The target was a bacterial holo-[acyl-carrier-protein] synthase.

Target sequence: MSPIGLGIDLVEVERIRDLLTKHGDRFKNRTFTPGEIAYCDACADPAMHYAARFAAKEAAAKALGTGLWAEGVDWKDIEVIREASGKPTLHLHGGAGLHAQNQGATRLLISLTHTKELAQAQVILA

Starting nanobody, numbered sequentially along its chain: QVQLVESGGGLVQAGGSLRLSCAASGSADIRLRTGWYRQAPGKQRELVAAIHVLDRTYYADSVKGRFTLSRDNAKNTVYLQMNSLKPEDTAVYYCNVYDDKTYWGQGTQVTVSS

Predicted complex (target, then binder):
């Protein structure tokens, strides 16, 4: 497996909490998939989990290069899915998937971590 | 319904400055993602600068250090300050807002004479 791209992102949990409080469903529905929303809202402190997924989308965008910033790439095209084991994986849809495929990527690796204050994601496109 | 109104374009000499504005109305929320694209005659539309949640920004390499994107959330308006303009910056500039889908303005012409 030869890495093609790498991205990392840090997100302040309280800034995400503020968006969730002030903009609620508008922020959620524009940024996250229904599956991501269902998972995060079921957690004791949803803001940490939304922050982690936002960081994942940013990190994936960085790993893709300019693809996420171009028209036709949606934040919902980058989806965090939890396996039954609890392990996070990334699924790319739509324009994000096409950009990864066009670069010859066959795998996405992701790691997530957080504290009460910060969420971090790292993505390797291979 | 979302309406985007661009303004601030015009004719300017090389080395000059212009400030573009994009005012969003209706249900639009510029806080999620707003960007400026440009299209010169015979070329594909290209992303120039973007700003989204948490004030994360992107600038195309061709404009870094010369263009500055900002927004005023109270006015639901995004600005593009364009300094040190070059003839190569001549294009129609479009703002867009990502909401439930991507919305585009009508465009504003920027012409930089040598």
């Amino acid at each position: 497996m030869s890495p093609i791209g790498l991205g990392i992102d840090l997100v302040e949990v309280e800034r995400i909490r503020d968006l969730l409080t002030k903009h609620g469903d508008r922020f959620k529905n524009r940024t996250f998939t229904p599956g991501e929303i269902a998972y995060c809202d079921a957690c004791a402190d949803p803001a940490m989990h939304y922050a982690a997924r936002f960081a994942a989308k940013e990190a994936a965008a960085k790993a893709l290069g300019t693809g996420l910033w171009a028209e036709g790439v949606d934040w919902k095209d980058i989806e965090v899915i939890r396996e039954a084991s609890g392990k996070p994986t990334l699924h790319l849809h739509g324009g994000a998937g096409l950009h990864a495929q066009n670069q010859g990527a066959t795998r996405l690796l992701i790691s997530l971590t957080h504290t009460k204050e910060l969420a971090q994601a790292q993505v390797i496109l291979a | 319904q979302v309406q985007l109104v661009e303004s601030g374009g015009g004719l300017v000499q090389a080395g000059g400055s212009l400030r573009l504005s994009c005012a969003a109305s209706g249900s639009a929320d510029i806080r999620l993602r707003t960007g400026w694209y440009r299209q010169a005659p015979g070329k594909q539309r290209e992303l120039v600068a973007a700003i989204h949640v948490l004030d994360r920004t992107y600038y195309a390499d061709s404009v870094k250090g010369r263009f500055t994107l900002s927004r005023d959330n109270a006015k639901n308006t995004v600005y593009l300050q364009m300094n040190s303009l070059k003839p190569e910056d001549t294009a129609v500039y479009y703002c867009n807002v990502y909401d439930d889908k991507t919305y585009w303005g009508q465009g504003t012409q920027v012409t930089v004479s040598s």

All structures and binding effects described here were computed, not measured.

The first variant carried leucine in place of Asp29, threonine in place of Leu54 and asparagine in place of Tyr58. In the starting design, which served as the template, Asp29 grazed the target's His23 and Arg26, Leu54 lay against its Arg15, Leu19 and Phe54, and Tyr58 rested on its Trp69. The prediction was that binding fell sharply. No reliable pose emerged, and the loss could not be assigned to one substitution.

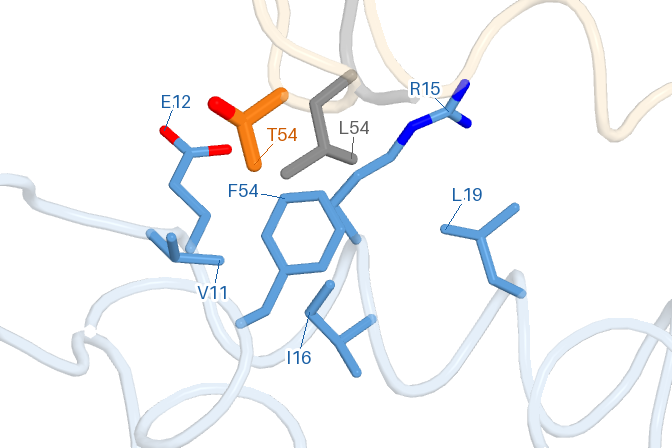
Threonine (orange) in place of Leu54 (gray), with target residues including Arg15, Leu19 and Phe54 in blue. These views use one predicted model apiece and draw its polar contacts as dashes; the discussion ignores those that don't recur across predictions.

Lysine was next put in place of both Arg31 and Leu32, with isoleucine in place of Arg56. Arg31 had hydrogen-bonded to the target's His23, and Leu32 had contacted its Phe27 and Arg30. Arg56 had formed salt bridges to the target's Asp9 and Glu58 and a hydrogen bond to its Leu10 backbone. Predicted affinity was greatly reduced, and the complex could not be modelled with confidence. Isoleucine cannot pair with carboxylates, and Lys32 would bring positive charge toward the target's Arg30, so either might have contributed.

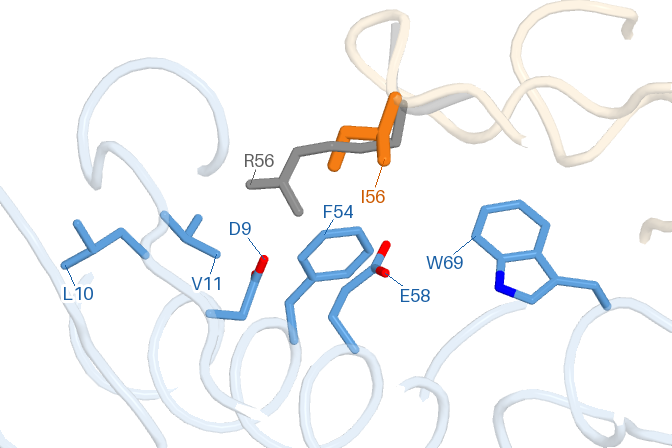
Isoleucine in place of Arg56, laid onto the earlier pose near the target's Asp9, Leu10 and Glu58.

Another variant had glutamate in place of Arg31, proline in place of Leu32 and glycine in place of Asp55, which had paired with the target's Arg15. The complex was expected to form about as readily as before, and the template stood. Glu31 kept a hydrogen bond to the target's His23 and gained a salt bridge to its Lys22. Pro32 retained contact with the target's Arg30 but not Phe27, and Gly55 gave up the salt bridge. Gains and losses may have cancelled.

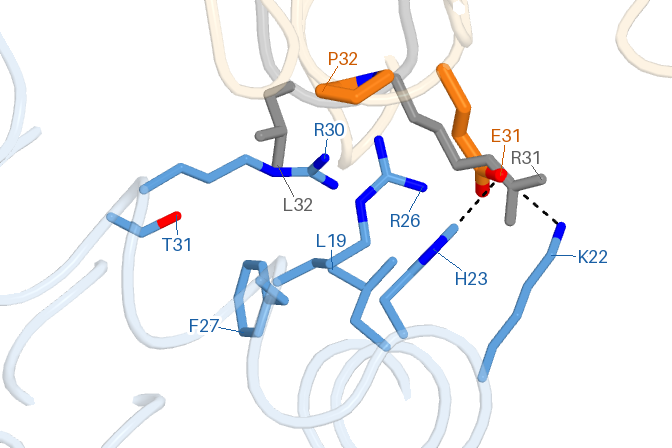
Glutamate in place of Arg31 and proline in place of Leu32, beside the target's Lys22, His23, Phe27 and Arg30.

Isoleucine in place of Arg31, the CDR1 residue bonded to the target's His23, was then tried alone. Modelled binding was greatly enhanced, and this variant became the template. Ile31 lay against His23 without a hydrogen bond, and the binder's Leu54 gained contact with the target's Val11. A compact nonpolar group probably suited the histidine ring better than a flexible, charged one, particularly on a helix already rich in basic residues.

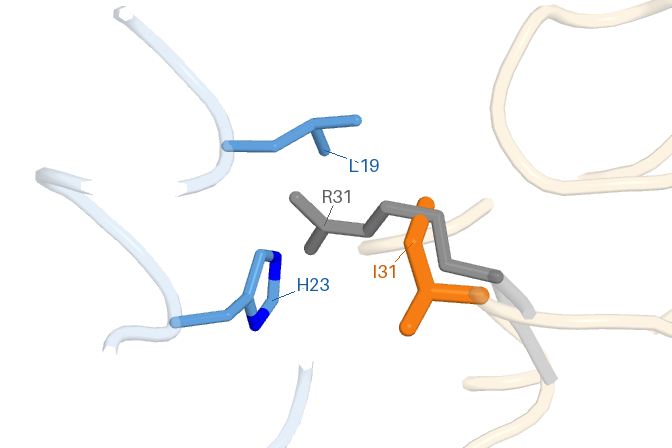
Isoleucine in place of Arg31, near the target's Leu19 and His23.

The next variant combined serine in place of Ala50, leucine in place of Ile51 and phenylalanine in place of Tyr98. Ala50 had sat against the target's Trp69, which Ile51 only brushed, while Tyr98 had touched its Asp74 and Trp75 and hydrogen-bonded to the aspartate. Computed binding was diminished. Ser50 hardly reached Trp69, Phe98 kept only the packing, and the binder's His52 lost the target's Phe54, Glu58 and Trp75. The changes at the base of CDR2 may have unsettled that loop.

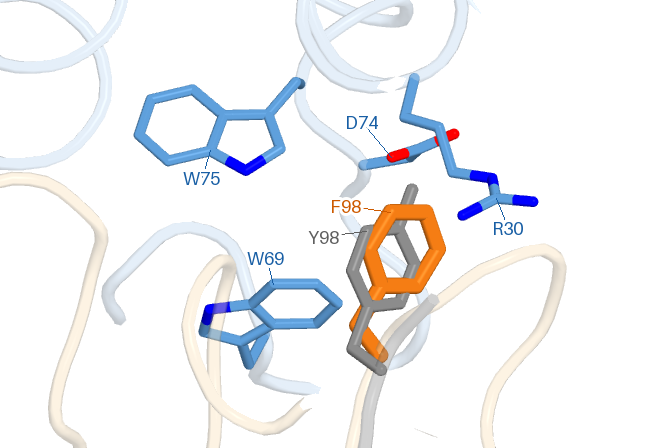
Phenylalanine in place of Tyr98, with the target's Asp74 and Trp75.

Glycine in place of Leu54 removed a CDR2 side chain that in the template lay among the target's Val11, Arg15, Ile16 and Phe54. The predicted verdict was a steep fall in binding. Only a backbone hydrogen bond to Arg15 survived, which suggested that the leucine's value lay in filling this largely hydrophobic site.

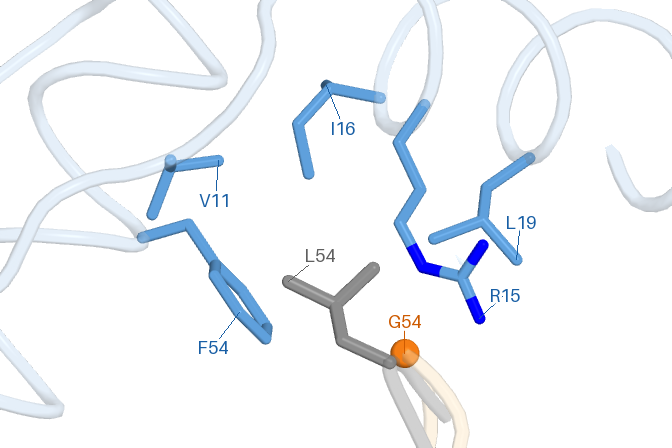
Glycine in place of Leu54, facing the target's Val11, Arg15, Ile16 and Phe54.

Valine in place of Asp29, leucine in place of Arg56 and arginine in place of Asp99 altered charges in every CDR. Asp29 had paired with the target's Arg26, Asp99 with its Arg26 and Arg30, and Arg56 with its Asp9 and Glu58. Expected affinity dropped heavily, and no credible pose was found. The likely cause was lost charge complementarity, although the individual shares were unresolved.

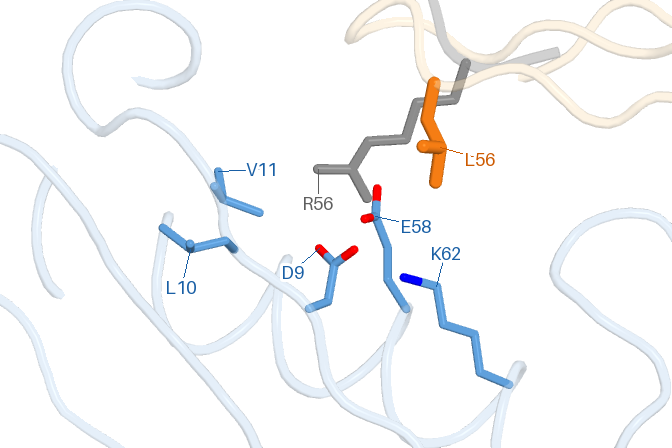
Leucine in place of Arg56, near the target's Asp9, Glu58 and Lys62.

Arginine in place of Leu54 presented a long, charged side chain to the site around the target's Val11, Ile16 and Phe54. The complex was predicted to form far less readily, and its geometry was uncertain. A guanidinium group would presumably be costly to bury there, especially beside the target's Arg15.

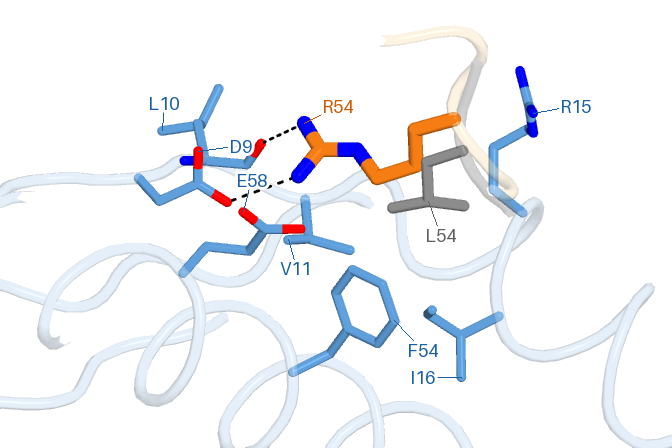
Arginine in place of Leu54, with the target's Val11, Arg15, Ile16 and Phe54.

Serine in place of Leu54 offered the same site a small polar group. With this substitution, modelled binding was much reduced. Ser54 kept the backbone bond to the target's Arg15 and touched its Phe54, but missed Val11 and Ile16. Taken with glycine and arginine, this pointed to a need for both bulk and nonpolar character.

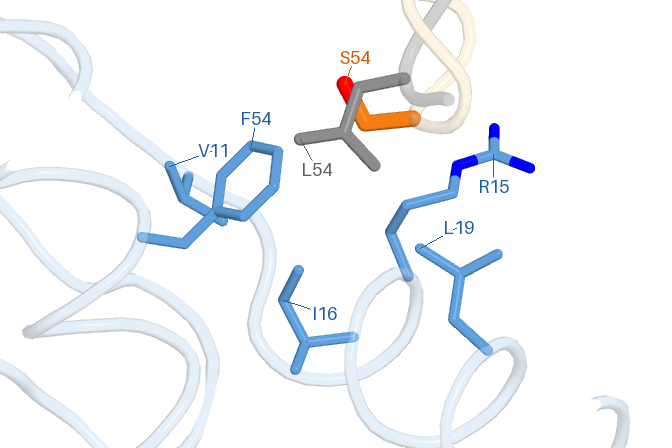
Serine in place of Leu54, near the target's Arg15, Ile16 and Phe54.

Phenylalanine in place of Tyr98 was then examined alone, removing the hydroxyl from a CDR3 residue hydrogen-bonded to the target's Asp74. Predicted binding was essentially preserved, and the template was kept. The ring still lay against the target's Asp74 and Trp75 and also reached its Arg30. The hydroxyl thus seemed dispensable, implicating positions 50 and 51 in the earlier loss.

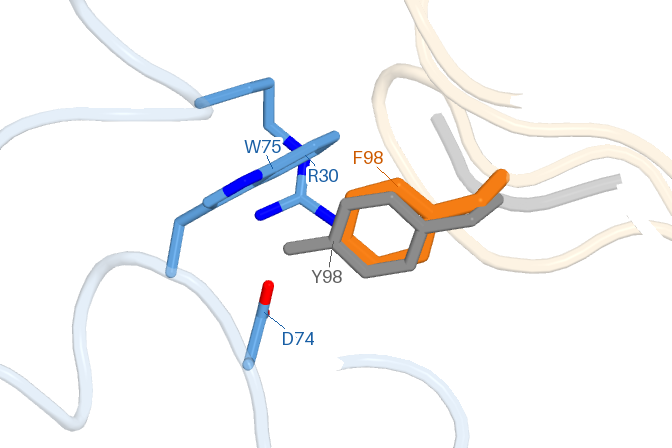
Phenylalanine in place of Tyr98, among the target's Arg30, Asp74 and Trp75.

A further variant bore serine in place of Leu32, phenylalanine in place of Arg56 and serine in place of Asp100. Leu32 had leaned on the target's Arg30, which Asp100 just grazed, and Arg56 had engaged its Asp9, Leu10 and Glu58. Binding was forecast to be far weaker, with no dependable pose. Every hydrophobic replacement for Arg56 had now accompanied such a collapse, suggesting that its polar contacts mattered, though none was tested alone.

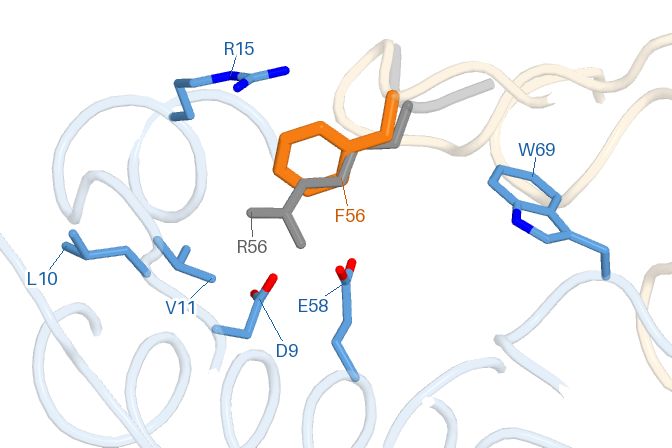
Phenylalanine in place of Arg56, beside the target's Asp9, Leu10 and Glu58.

Threonine in place of Ile51 was paired with alanine in place of Val53. Ile51 lay at the margin of the target's Trp69, and Val53 contacted its Leu19 and Phe54. Computed affinity was probably reduced. Thr51 remained peripheral, whereas Ala53 kept Leu19 but fell short of Phe54, so any loss may have reflected thinner hydrophobic packing.

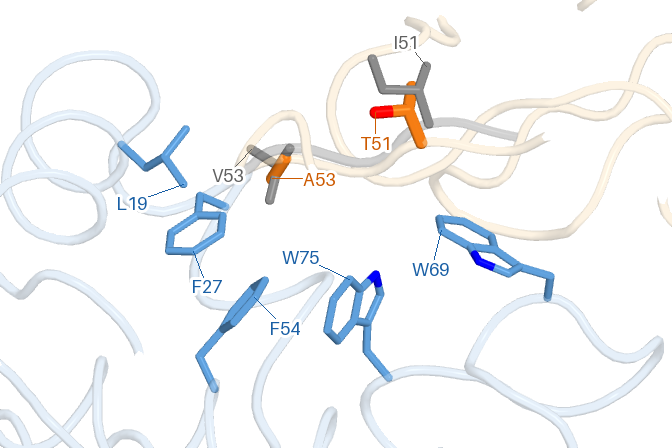
Alanine in place of Val53 and threonine in place of Ile51, with the target's Leu19, Phe54 and Trp69.

Asparagine was then put in place of both His52 and Tyr58, with aspartate in place of Thr102. His52 had touched the target's Phe54, Trp69 and Trp75 and hydrogen-bonded to its Glu58. Tyr58 had rested on Trp69, and Thr102 had no lasting contact. The complex was predicted to form more readily, and all three substitutions entered the template. Both asparagines lay against the target's Trp69, but Arg56 lost its salt bridge to the target's Glu58, and Asp102 sat near a like charge, the target's Asp74. These contacts did not explain the gain.

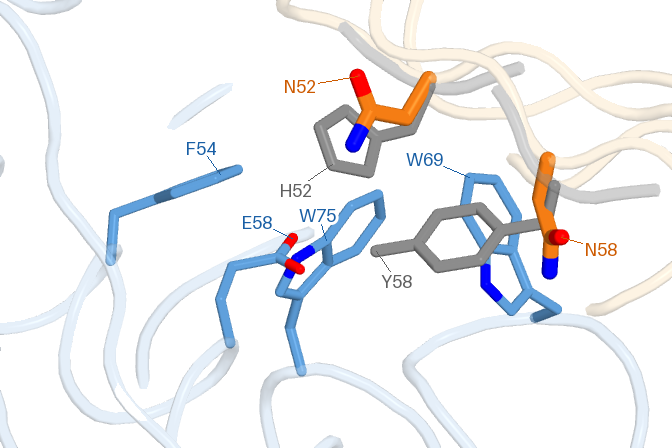
Asparagine in place of His52 and Tyr58, near the target's Phe54, Glu58, Trp69 and Trp75.

The following variant had aspartate in place of Asn58, phenylalanine in place of Tyr98 and glycine in place of Asp99. These residues had met, respectively, the target's Trp69, its Asp74 and Trp75, and its Arg26 and Arg30. Expected binding was severely reduced. Asp58 approached the target's Glu58, the binder's Ala50 and Asn52 lost Trp69, and Gly99 traded salt bridges for a backbone hydrogen bond to Arg30. Since Phe98 had been tolerated earlier, the charge changes were the likelier causes.

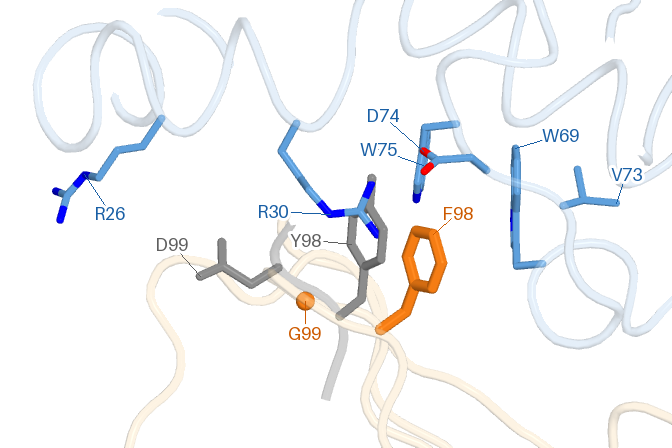
Phenylalanine in place of Tyr98 and glycine in place of Asp99, with the target's Arg26, Arg30, Asp74 and Trp75.

Isoleucine in place of Leu32, glutamate in place of Val53 and tyrosine in place of Asp102 came next. Leu32 had contacted the target's Arg30 and Trp75, Val53 its Leu19, Phe27 and Phe54, and Asp102 had lain near its Asp74. The variant's predicted binding was greatly diminished. Ile32 lost Trp75, Tyr102 hydrogen-bonded to the target's Val73 backbone, and Glu53 reached the target's Arg30 while remaining among the nonpolar residues. That salt bridge may not have repaid the cost of burying a carboxylate.

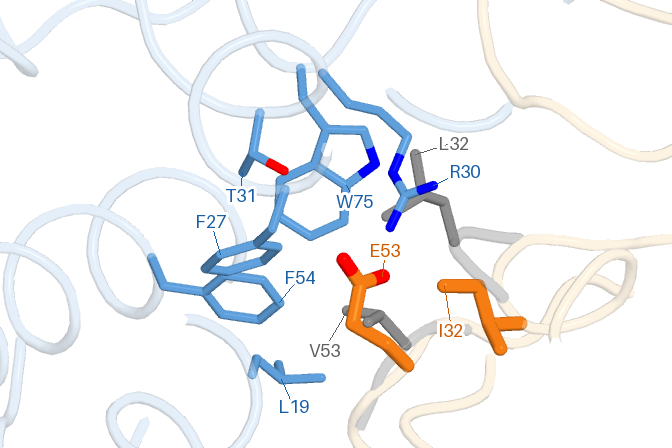
Glutamate in place of Val53 and isoleucine in place of Leu32, among the target's Leu19, Phe27, Arg30, Phe54 and Trp75.

Lysine was put in place of Ser27, which made a backbone hydrogen bond with the target's Arg26, and of Ile51, which skirted its Trp69. The computed outcome was much weaker binding. Neither lysine made a steady contact, and the binder's Asp55 lost its salt bridge to the target's Arg15. Added positive charge may have been unwelcome near this basic surface, or Lys51 may have disturbed the support for CDR2.

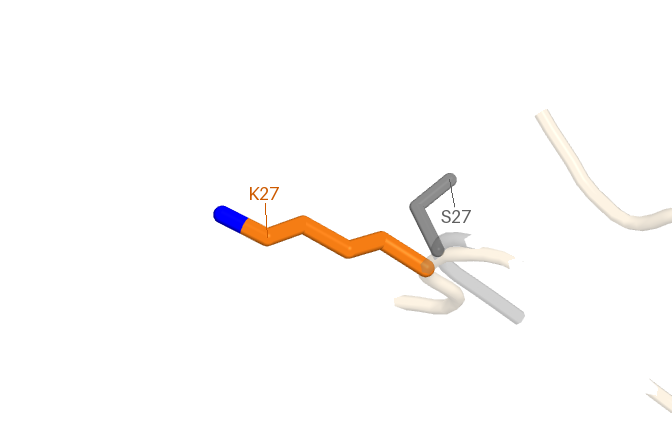
Lysine in place of Ser27, with the earlier binder laid onto the new pose and no target residue near enough to draw.

Valine in place of Ile30 and arginine in place of Lys101 changed two residues that had no persistent contact with the target. Predicted affinity improved, and both were carried into the template. Val30 nestled against the target's His23, Arg26, Phe27 and Arg30, while Arg101 stayed free. The shorter side chain may have let CDR1 settle against the helix, although it was not tested separately.

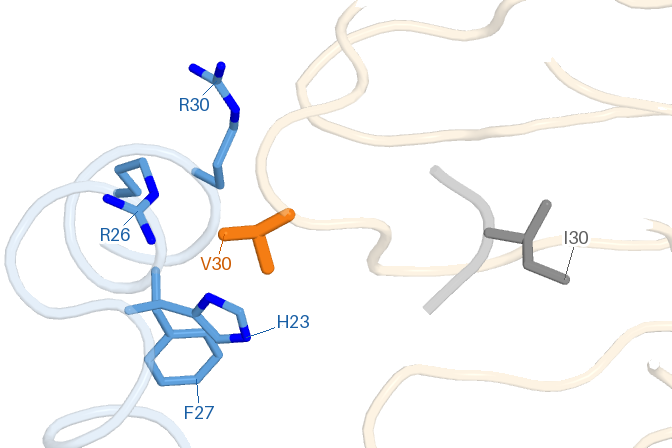
Valine in place of Ile30, with the earlier binder laid onto the new pose beside the target's His23, Arg26, Phe27 and Arg30.

Glycine in place of Asp29 was combined with histidine in place of Leu54. Asp29 now paired with the target's Arg26 and Arg30, and Leu54 touched its Phe54 and held a backbone bond to its Arg15. The complex was expected to form much less readily, and no trustworthy pose was obtained. Both the missing carboxylate and a polar ring in the leucine's site were plausible causes.

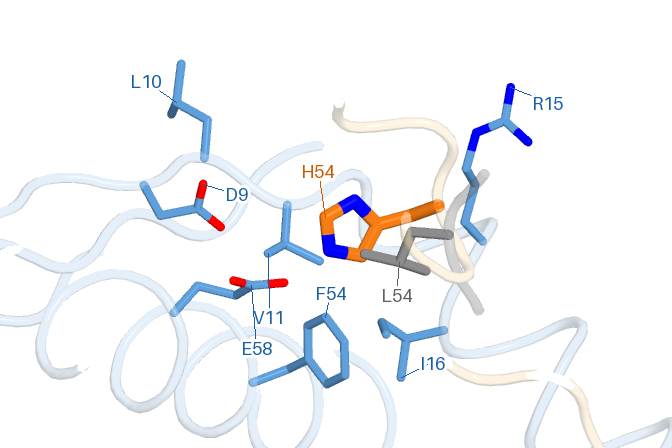
Histidine in place of Leu54, near the target's Val11, Arg15, Ile16 and Phe54.

Tyrosine in place of Asn58 restored the original residue beside the target's Trp69. With it, modelled binding was reduced. Tyr58 still contacted Trp69, and the framework's Leu47 joined it, while the binder's Tyr37 shifted its hydrogen bond from the backbone of Trp69 to that of the target's Glu71. The larger ring may have displaced this target loop, which suggested that Asn58 had contributed to the earlier gain.

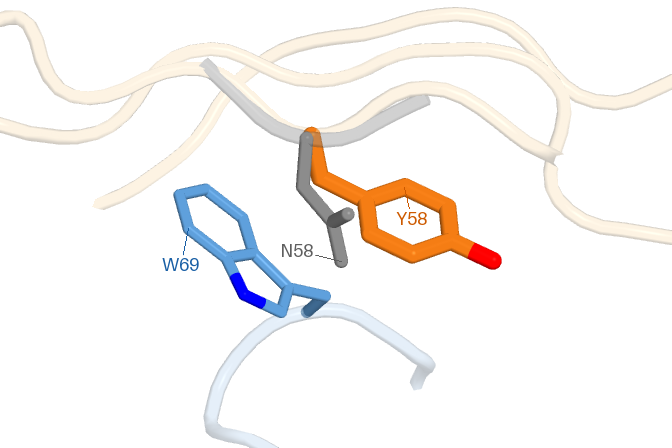
Tyrosine in place of Asn58, against the target's Trp69.

The best design overall carried Val30, Ile31, Asn52, Asn58, Arg101 and Asp102. It had a confidently modelled interface and was predicted to bind far better than the starting nanobody.

Final sequence: QVQLVESGGGLVQAGGSLRLSCAASGSADVILRTGWYRQAPGKQRELVAAINVLDRTNYADSVKGRFTLSRDNAKNTVYLQMNSLKPEDTAVYYCNVYDDRDYWGQGTQVTVSS

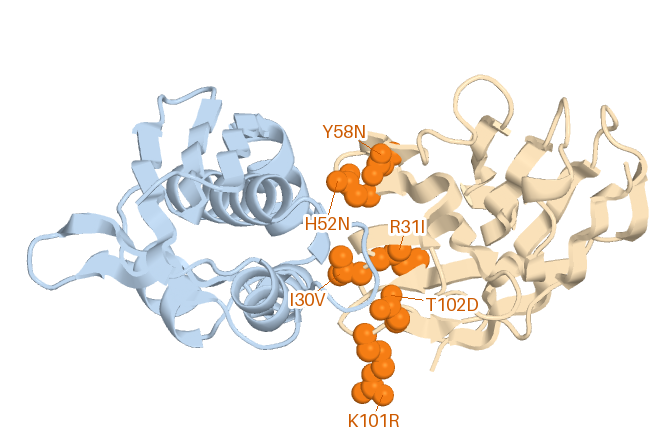
The final complex, with the target pale blue, the binder pale orange and side chains that differ from the start as orange spheres.

The predictions favored nonpolar side chains where the binder met the target's helices. The clearest case was Leu54 beside the target's Phe54, where smaller, polar and charged replacements all fared badly. The best design also had Val53 against the target's Leu19 and Phe54, and Val30 and Leu32 around its Phe27. Isoleucine was strongly preferred to arginine at binder position 31, although it was not among the final model's main contacts.

Around this core, the models favored complementary charges: Arg56 for the target's Asp9, and acidic residues at binder positions 29 and 99 near its Arg26 and Arg30, with the evidence coming from combined substitutions. The target's Trp69 was best accommodated by the modest side chains of Ala50, Asn52 and Asn58, while Arg33 and Tyr37 bonded to the backbone of its loop. Either tyrosine or phenylalanine at binder position 98 served against the target's Trp75. The changes to avoid, on these predictions, were charge or lost bulk at binder positions 53 and 54, hydrophobic replacements for Arg56, acid at position 58, and added positive charge facing the target's arginines.